Student: A lone tryptophan stands out among the largely polar residues of this site on aspartate kinase from Alphaproteobacteria. The binder is an antibody Fv.

The target sequence: MPHAINLRAVPGVFSVARLSPDATLPAWFDGPGFSAMVRSDDELTLVCLQDRVPTTVEVEPNWRCLRSLGPIPFNATGILQSLIQPISEQGIGVFVLCTFDGEHILVPEKDWDKAAVSLQEAGHVFVS

The starting binder: VH: QVQLQESGPGLVKPSETLSLTCTVSGFTSKHFFIHWVRQAPGKGLEWLGVIFSNGTIKYNTPFTSRLTISVDTSKNQFSLKLSSVTAADTAVYYCARVQDGLMLHWGQGTLVTVSS VL: EIVLTQSPDFQSVTPKEKVTITCRASQSVRNELHWYQQKPDQSPKLLIKHASESLSGIPSRFSGSGSGTDFTLTINSLEAEDAATYYCQQLLIYPVTFGQGTKLEIK

In silico complex, binder last:
């Protein structure tokens, strides 16, 4: 039985920035809209609206973002797979952030329409 | 400790091609941006271009027809070539590494004189 | 292209005096404005990053302020070793640009 997840398009175009693992959080990261920070031993990754990021910073640019709408129980299985599998079957790479309340999935801007159609054909619903 | 060293000929004849090498050592990150900047004697700093770790290159607009920046990753060497030089291209040439959006590491610079 | 205009171009100063150097950007660079010191026959040295943040090892007499389009480098109680040329730089967008420089000399 397929999962039918409610989805929302997140406004804007996003960049995935790479900084040194010990870098201080830059001022341009602070601002409105969706953002995420992941720090590990190897890197500091920052996701935010593209126009906030200085052009001298290393980024993977031009991402659109969709999010799943919760609540989704932590013990539920196959939720992320049901979202990414239709996209992957179209040969589209994604960048995924899983949070307490659900997922934010970054899709290349050039592939957005194809990804959205694939998700709808898989039974997912974009709400407005 | 990151170190950058420019090298090349000190004298180049007008209309010929200026060729420089920047050798980089001491870094452990595979993510880097190498910039080229020059300074004519007694003058200010002029940005020439950049090469990114993914191979992307950007040139300052006045130099787009004459400037070539490249990298040989097997040797950790970055190259700059400037064709059709004139006396106006006489300058100290620097390479500099950008990390986290900052130009932290500069080479010592190498003077290139364009003269007959 | 973002043009950075420094003032003054030259200043002859007495040791122990306060020195103020300004940099004006042709459009906002937010806080992505950096200050360099360059002594004769040396490469530039980064002093102040992000308008106001001193790098480790920089004497406390150096400070920076400003945001947007108007920025100031201040040297409180100038020392003889501070005779140099100072440049502002923006790293927000390509092309990377520098101010024209401010040369400080000791009287």
């Amino acid at each position: 039985m397929p999962h039918a997840i409610n989805l929302r398009a997140v406004p804007g175009v996003f960049s995935v920035a790479r900084l040194s693992p010990d870098a201080t959080l830059p001022a341009w990261f602070d601002g409105p809209g969706f953002s995420a920070m992941v720090r590990s031993d190897d890197e500091l990754t920052l996701v935010c609206l593209q126009d906030r990021v200085p052009t001298t910073v290393e980024v993977e640019p031009n991402w659109r973002c969709l999010r799943s709408l919760g609540p989704i129980p932590f013990n539920a299985t196959g939720i992320l797979q049901s979202l990414i599998q239709p996209i992957s079957e179209q040969g589209i790479g994604v960048f995924v952030l899983c949070t307490f309340d659900g997922e934010h999935i970054l899709v290349p801007e050039k592939d957005w329409d194809k990804a959205a159609v694939s998700l709808q054909e898989a039974g997912h619903v974009f709400v407005s | 400790q990151v170190q950058l060293q420019e090298s090349g000929p000190g004298l180049v004849k007008p209309s010929e091609t200026l060729s420089l090498t920047c050798t980089v050592s001491g870094f452990t990150s595979k993510h880097f941006f190498i910039h080229w900047v020059r300074q004519a004697p007694g003058k200010g700093l002029e940005w020439l271009g950049v090469i990114f770790s993914n191979g992307t290159i950007k040139y300052n607009t006045p130099f787009t027809s004459r400037l070539t920046i490249s990298v040989d990753t097997s040797k950790n060497q970055f190259s700059l070539k400037l064709s059709s030089v004139t006396a106006a291209d006489t300058a100290v040439y620097y390479c500099a590494r950008v990390q986290d959006g900052l130009m932290l590491h500069w080479g010592q610079g190498t003077l290139v004189t364009v003269s007959s | 292209e973002i043009v950075l205009t420094q003032s003054p171009d030259f200043q002859s100063v007495t040791p122990k005096e306060k020195v103020t150097i300004t940099c004006r950007a042709s459009q906002s660079v937010r806080n992505e404005l950096h200050w360099y010191q360059q002594k004769p026959d040396q490469s530039p040295k980064l002093l102040i990053k992000h308008a106001s943040e001193s790098l480790s090892g920089i004497p406390s007499r150096f400070s920076g302020s400003g945001s947007g389009t108007d920025f100031t480098l201040t040297i409180n109680s100038l020392e003889a070793e501070d005779a140099a040329t100072y440049y502002c730089q923006q790293l927000l967008i390509y092309p990377v640009t520098f101010g024209q420089g401010t040369k400080l000399e000791i009287k």

How should I read the comparisons?

Tutor: Every structure and outcome here is computed, with nothing measured in a laboratory. Each trial is compared with the parent sequence, the best design up to that point. HC and LC mark the binder's heavy and light chains, each numbered sequentially rather than by an antibody scheme.

Student: What does HC Phe33→Val do in CDR-H1?

Tutor: Predicted binding is about the same. The ring rests against target Glu58, whereas valine only grazes it and Thr56. HC Phe52 and Asn54 gain contacts along target Glu58 to Glu60, but hydrogen bonds to target Ser20 and packing against Pro54 disappear. These shifts may cancel out, and the parent sequence stays.

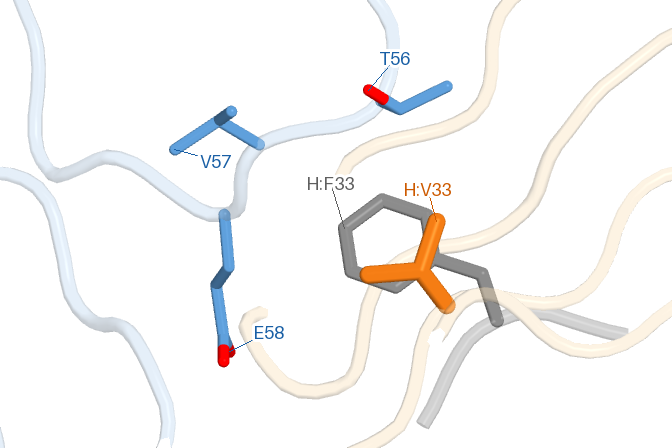
HC Phe33→Val near target Thr56, Val57 and Glu58, with the old side chain gray, the new one orange and target residues blue. Only one of the repeated predictions is pictured each time, with dashes for its possible hydrogen bonds; the text follows the consensus of the predictions, so the two can differ.

Student: And LC Glu32→Tyr, in CDR-L1?

Tutor: That is predicted to bind far worse. The glutamate lies against target Pro54, and the tyrosine variant cannot be placed reliably. A bulky ring may not fit there, but without a trustworthy structure that is conjecture.

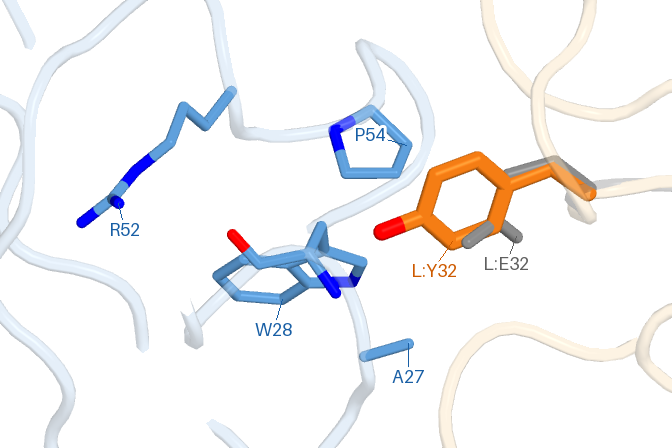
LC Glu32→Tyr, overlaid on the parent's pose, with target Trp28, Arg52 and Pro54.

Student: How about LC Tyr94→Leu, in CDR-L3?

Tutor: It brings a predicted gain and enters the parent sequence. Like tyrosine, leucine sits against target Thr55 and Thr56 and bonds to Thr55 through its backbone. Elsewhere, HC Phe52 meets target Glu58 and HC Ser53 adds hydrogen bonds to target Arg18 and Glu58, while HC Phe33 and LC Ile93 lose packing. Perhaps the smaller hydrophobic side chain lets CDR-H2 settle closer.

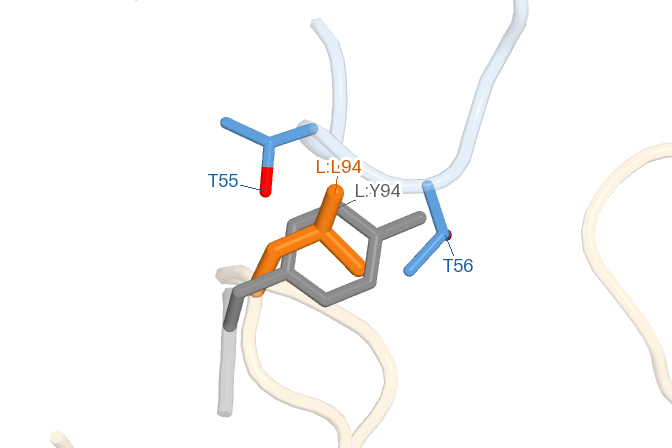
LC Tyr94→Leu beside target Thr55 and Thr56.

Student: What happens with HC Phe52→Tyr, in CDR-H2?

Tutor: The substitution is predicted to diminish binding. Packing against target Thr56 and Glu58 gives way to a hydrogen bond with the Thr55 backbone. HC Ser53 and Asn54 also lose their backbone bonds to target Glu58, so accommodating the hydroxyl seems to unsettle the loop.

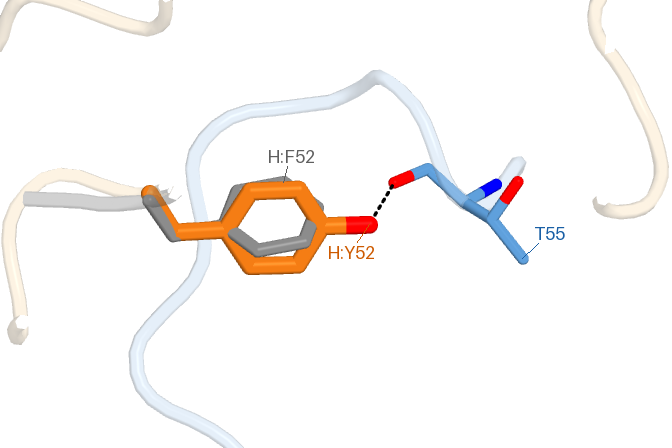
HC Phe52→Tyr near target Thr55, with the parent overlaid on the variant's pose.

Student: What about LC Leu91→Asp, in CDR-L3?

Tutor: Essentially no change is predicted, so leucine stays. Both residues lie against target Thr56. Aspartate bonds to that threonine through its side chain instead of its backbone, which now engages target Thr55. Neighboring LC Leu92 loses contacts with target Pro54 and Thr55, possibly offsetting the new bonds.

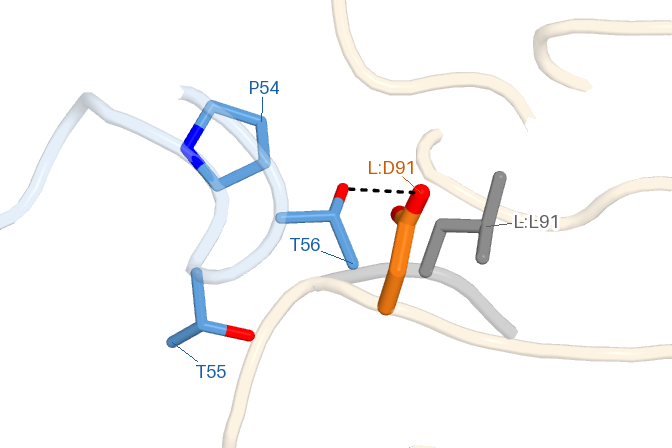
LC Leu91→Asp with target Pro54, Thr55 and Thr56.

Student: How does LC Arg30→Glu fare in CDR-L1?

Tutor: It gives a large predicted loss. Arginine lies along target Arg52 and hydrogen-bonds to the backbone of Asp51 and Arg52, while the variant has no dependable placement. Glutamate is shorter and cannot donate hydrogen bonds to backbone carbonyls, which probably removes an anchor.

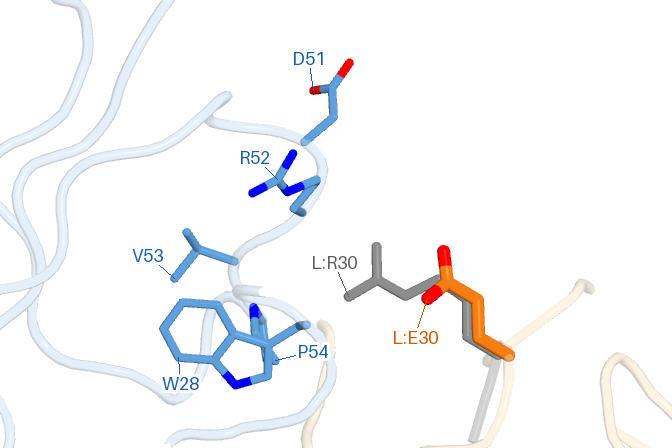
LC Arg30→Glu, overlaid on the parent's pose, with target Trp28, Asp51 and Arg52.

Student: And HC Gly101→Phe, in CDR-H3?

Tutor: Predicted binding holds level, and glycine remains. Glycine only brushes target Thr56 and Val57, whereas the ring reaches a hydrophobic patch of Leu19, Pro26, Trp28 and Val57. Meanwhile, HC Asp100 trades its bonds to target Ser20 for the Thr24 backbone. The contacts don't explain why the extra packing brings no benefit.

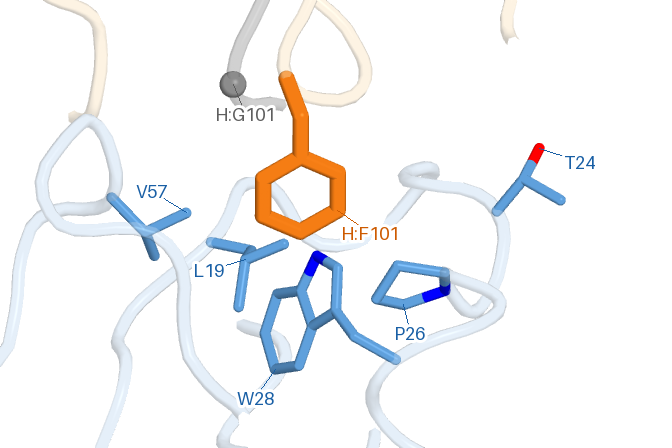
HC Gly101→Phe with target Leu19, Pro26, Trp28 and Val57.

Student: What does HC Phe33→Val do in the current parent sequence?

Tutor: Here it is predicted to boost binding, and it is carried forward. The ring now only skims target Glu58, and valine has no consistent target contact. HC Asn54 comes to rest against target Glu58, while HC Asp100 loses its bonds to target Ser20. Only LC Leu94 distinguishes this background from the earlier one, so the benefit appears to depend on it, perhaps because the ring is already dispensable.

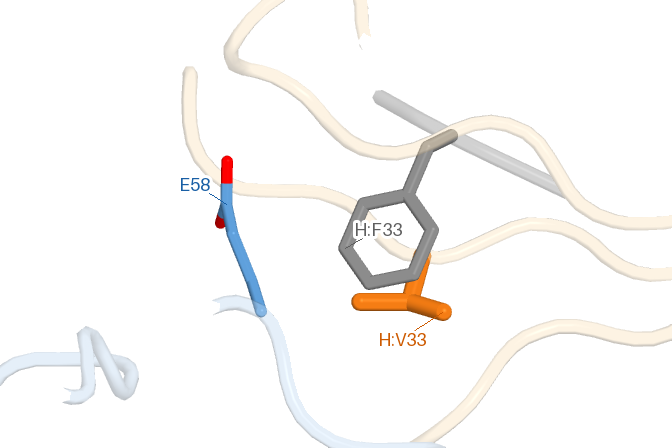
HC Phe33→Val near target Glu58.

Student: What comes of LC Ile93→Ser, in CDR-L3?

Tutor: It is predicted to bind about as well, and isoleucine is retained. Either side chain makes only glancing contact with target Thr55, suggesting that this position contributes little.

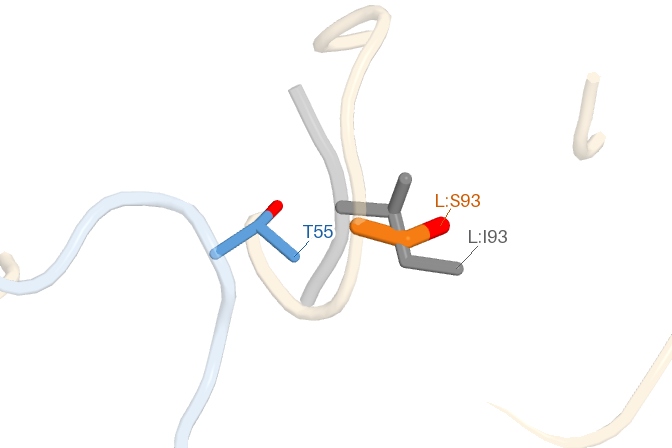
LC Ile93→Ser beside target Thr55.

Student: And HC Ser53→Val, in CDR-H2?

Tutor: This variant is predicted to bind worse. Serine's hydroxyl hydrogen-bonds to target Glu58. Valine leans on that glutamate and bonds through its backbone instead, but a nonpolar side chain is probably a poor replacement beside a carboxylate.

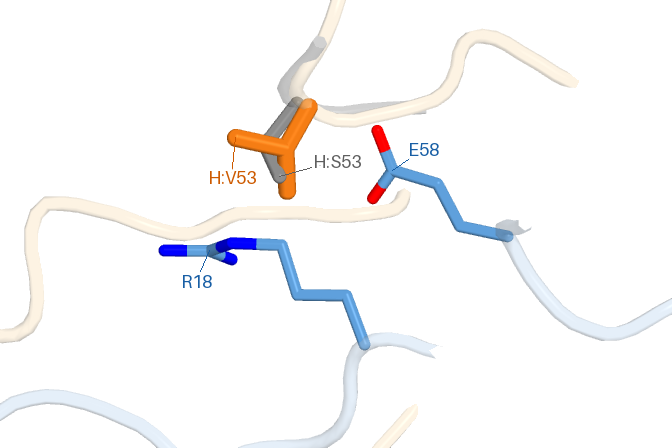
HC Ser53→Val with target Arg18 and Glu58.

Student: How about HC His31→Asn, in CDR-H1?

Tutor: The predicted effect is neutral, so histidine stays. Histidine rests against target Arg18. Asparagine keeps that contact, touches target Ser20, and hydrogen-bonds to Arg18 and the Leu19 backbone. Those polar contacts may merely repay the cost of displacing water.

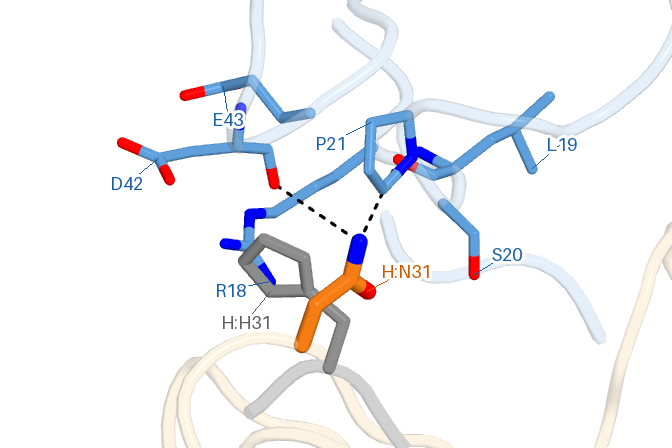
HC His31→Asn with target Arg18, Leu19 and Ser20.

Student: What does HC Phe52→His do?

Tutor: A predicted loss follows. Phenylalanine spans target Thr56, Val57 and Glu58, while histidine reaches only Glu58. HC Asn54 lets go of target Glu58 and LC Leu91 loses its bond to target Thr56, although HC Val33 and Asp100 gain contacts. The smaller, more polar ring apparently covers this stretch less well.

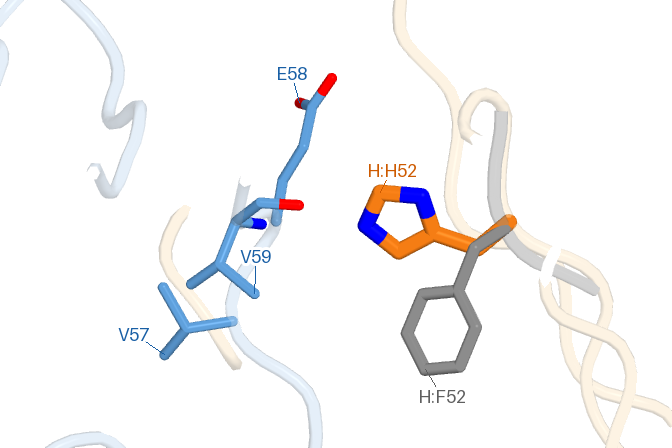
HC Phe52→His near target Val57, Glu58 and Val59, with the parent overlaid on the variant's pose.

Student: And LC Leu91→Gln?

Tutor: It is predicted to diminish binding sharply. Glutamine keeps leucine's packing and backbone bond with target Thr56 and adds a side-chain bond, while HC His35 also meets that threonine. These contacts don't account for the drop. Nor does polarity alone, since aspartate is tolerated here in an earlier parent sequence.

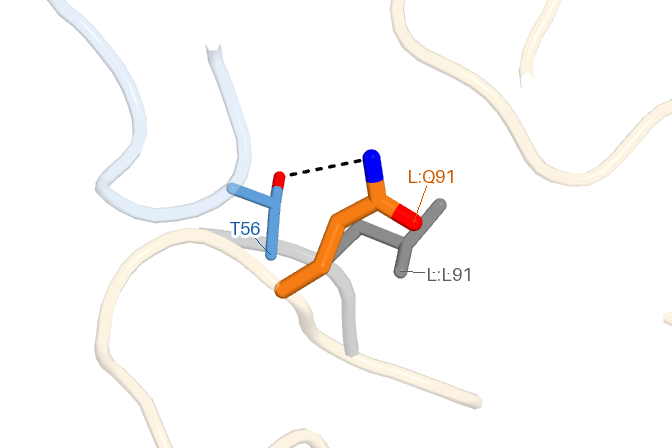
LC Leu91→Gln beside target Thr56.

Student: And LC Leu91→Phe?

Tutor: That variant is predicted to bind better and becomes the parent sequence. Phenylalanine makes the same kinds of contact with target Thr56 as leucine, and HC His31 gains hydrogen bonds to target Ser20 and the Arg18 backbone. The broad ring may fit the threonine more snugly and subtly reseat the heavy chain.

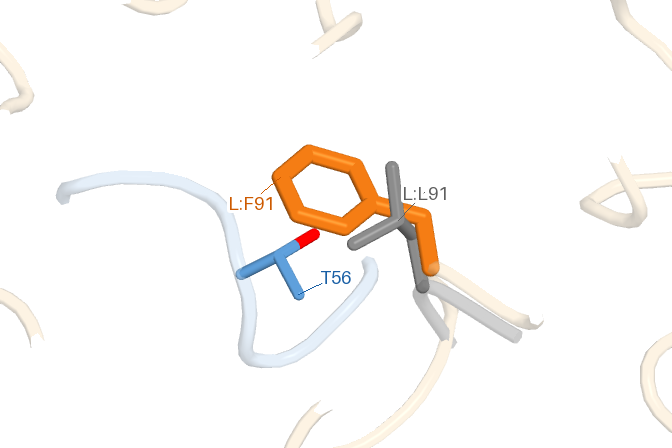
LC Leu91→Phe beside target Thr56.

Student: What happens with HC Phe52→Val?

Tutor: The predicted loss is large, so phenylalanine stays. Where the ring covers target Thr56 through Glu58, valine scarcely reaches Glu58. HC His31 also loses contacts with target Arg18, Leu19 and Ser20, and new bonds from HC Asn54 and Asp100 seem unable to compensate. Together with tyrosine and histidine, this suggests a need for a full-sized, nonpolar ring.

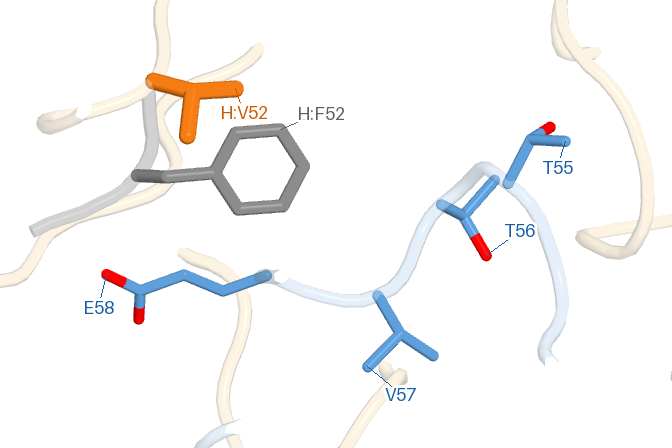
HC Phe52→Val with target Thr55, Thr56, Val57 and Glu58.

Student: Which design comes out best overall?

Tutor: The one carrying HC Phe33→Val, LC Leu91→Phe and LC Tyr94→Leu. It is predicted to bind far better than the start, with moderate confidence in its modelled interface.

Its sequence: VH: QVQLQESGPGLVKPSETLSLTCTVSGFTSKHFVIHWVRQAPGKGLEWLGVIFSNGTIKYNTPFTSRLTISVDTSKNQFSLKLSSVTAADTAVYYCARVQDGLMLHWGQGTLVTVSS VL: EIVLTQSPDFQSVTPKEKVTITCRASQSVRNELHWYQQKPDQSPKLLIKHASESLSGIPSRFSGSGSGTDFTLTINSLEAEDAATYYCQQFLILPVTFGQGTKLEIK

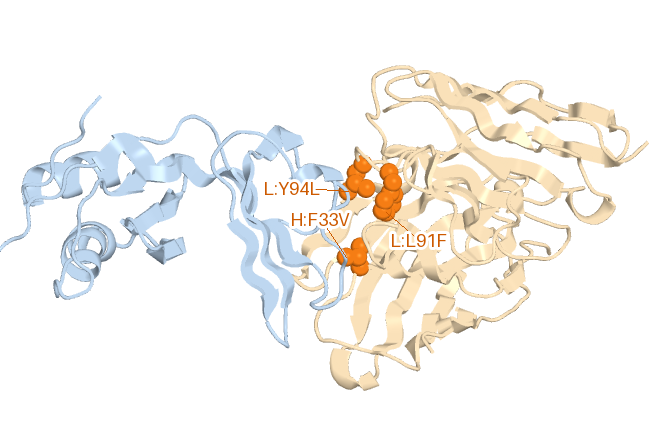
The whole final complex, with the target pale blue, the binder pale orange and side chains that differ from the start as orange spheres.

Student: So what does this target want from a binder?

Tutor: The predictions favor a grip on the target loop from Pro54 to Glu58. They prefer phenylalanine at HC 52, spanning target Thr56 to Glu58, and a small hydrogen-bond donor, serine, at HC 53, with HC Asn54 also engaging that glutamate. LC 91, 92 and 94 hold target Thr55 and Thr56 through backbone bonds and hydrophobic packing, with phenylalanine preferred at LC 91 and leucine at LC 94. Once that leucine is present, valine is favored over a ring at HC 33. On the flanks, LC Arg30 donates bonds to the backbone of target Asp51 and Arg52, and HC His31 lies along target Arg18 to Ser20.

The predictions disfavor reversing the charge at LC 30, tyrosine at LC 32, glutamine at LC 91, valine at HC 53, and tyrosine, histidine or valine at HC 52. Extra contacts alone, even with target Trp28, do not ensure a predicted gain.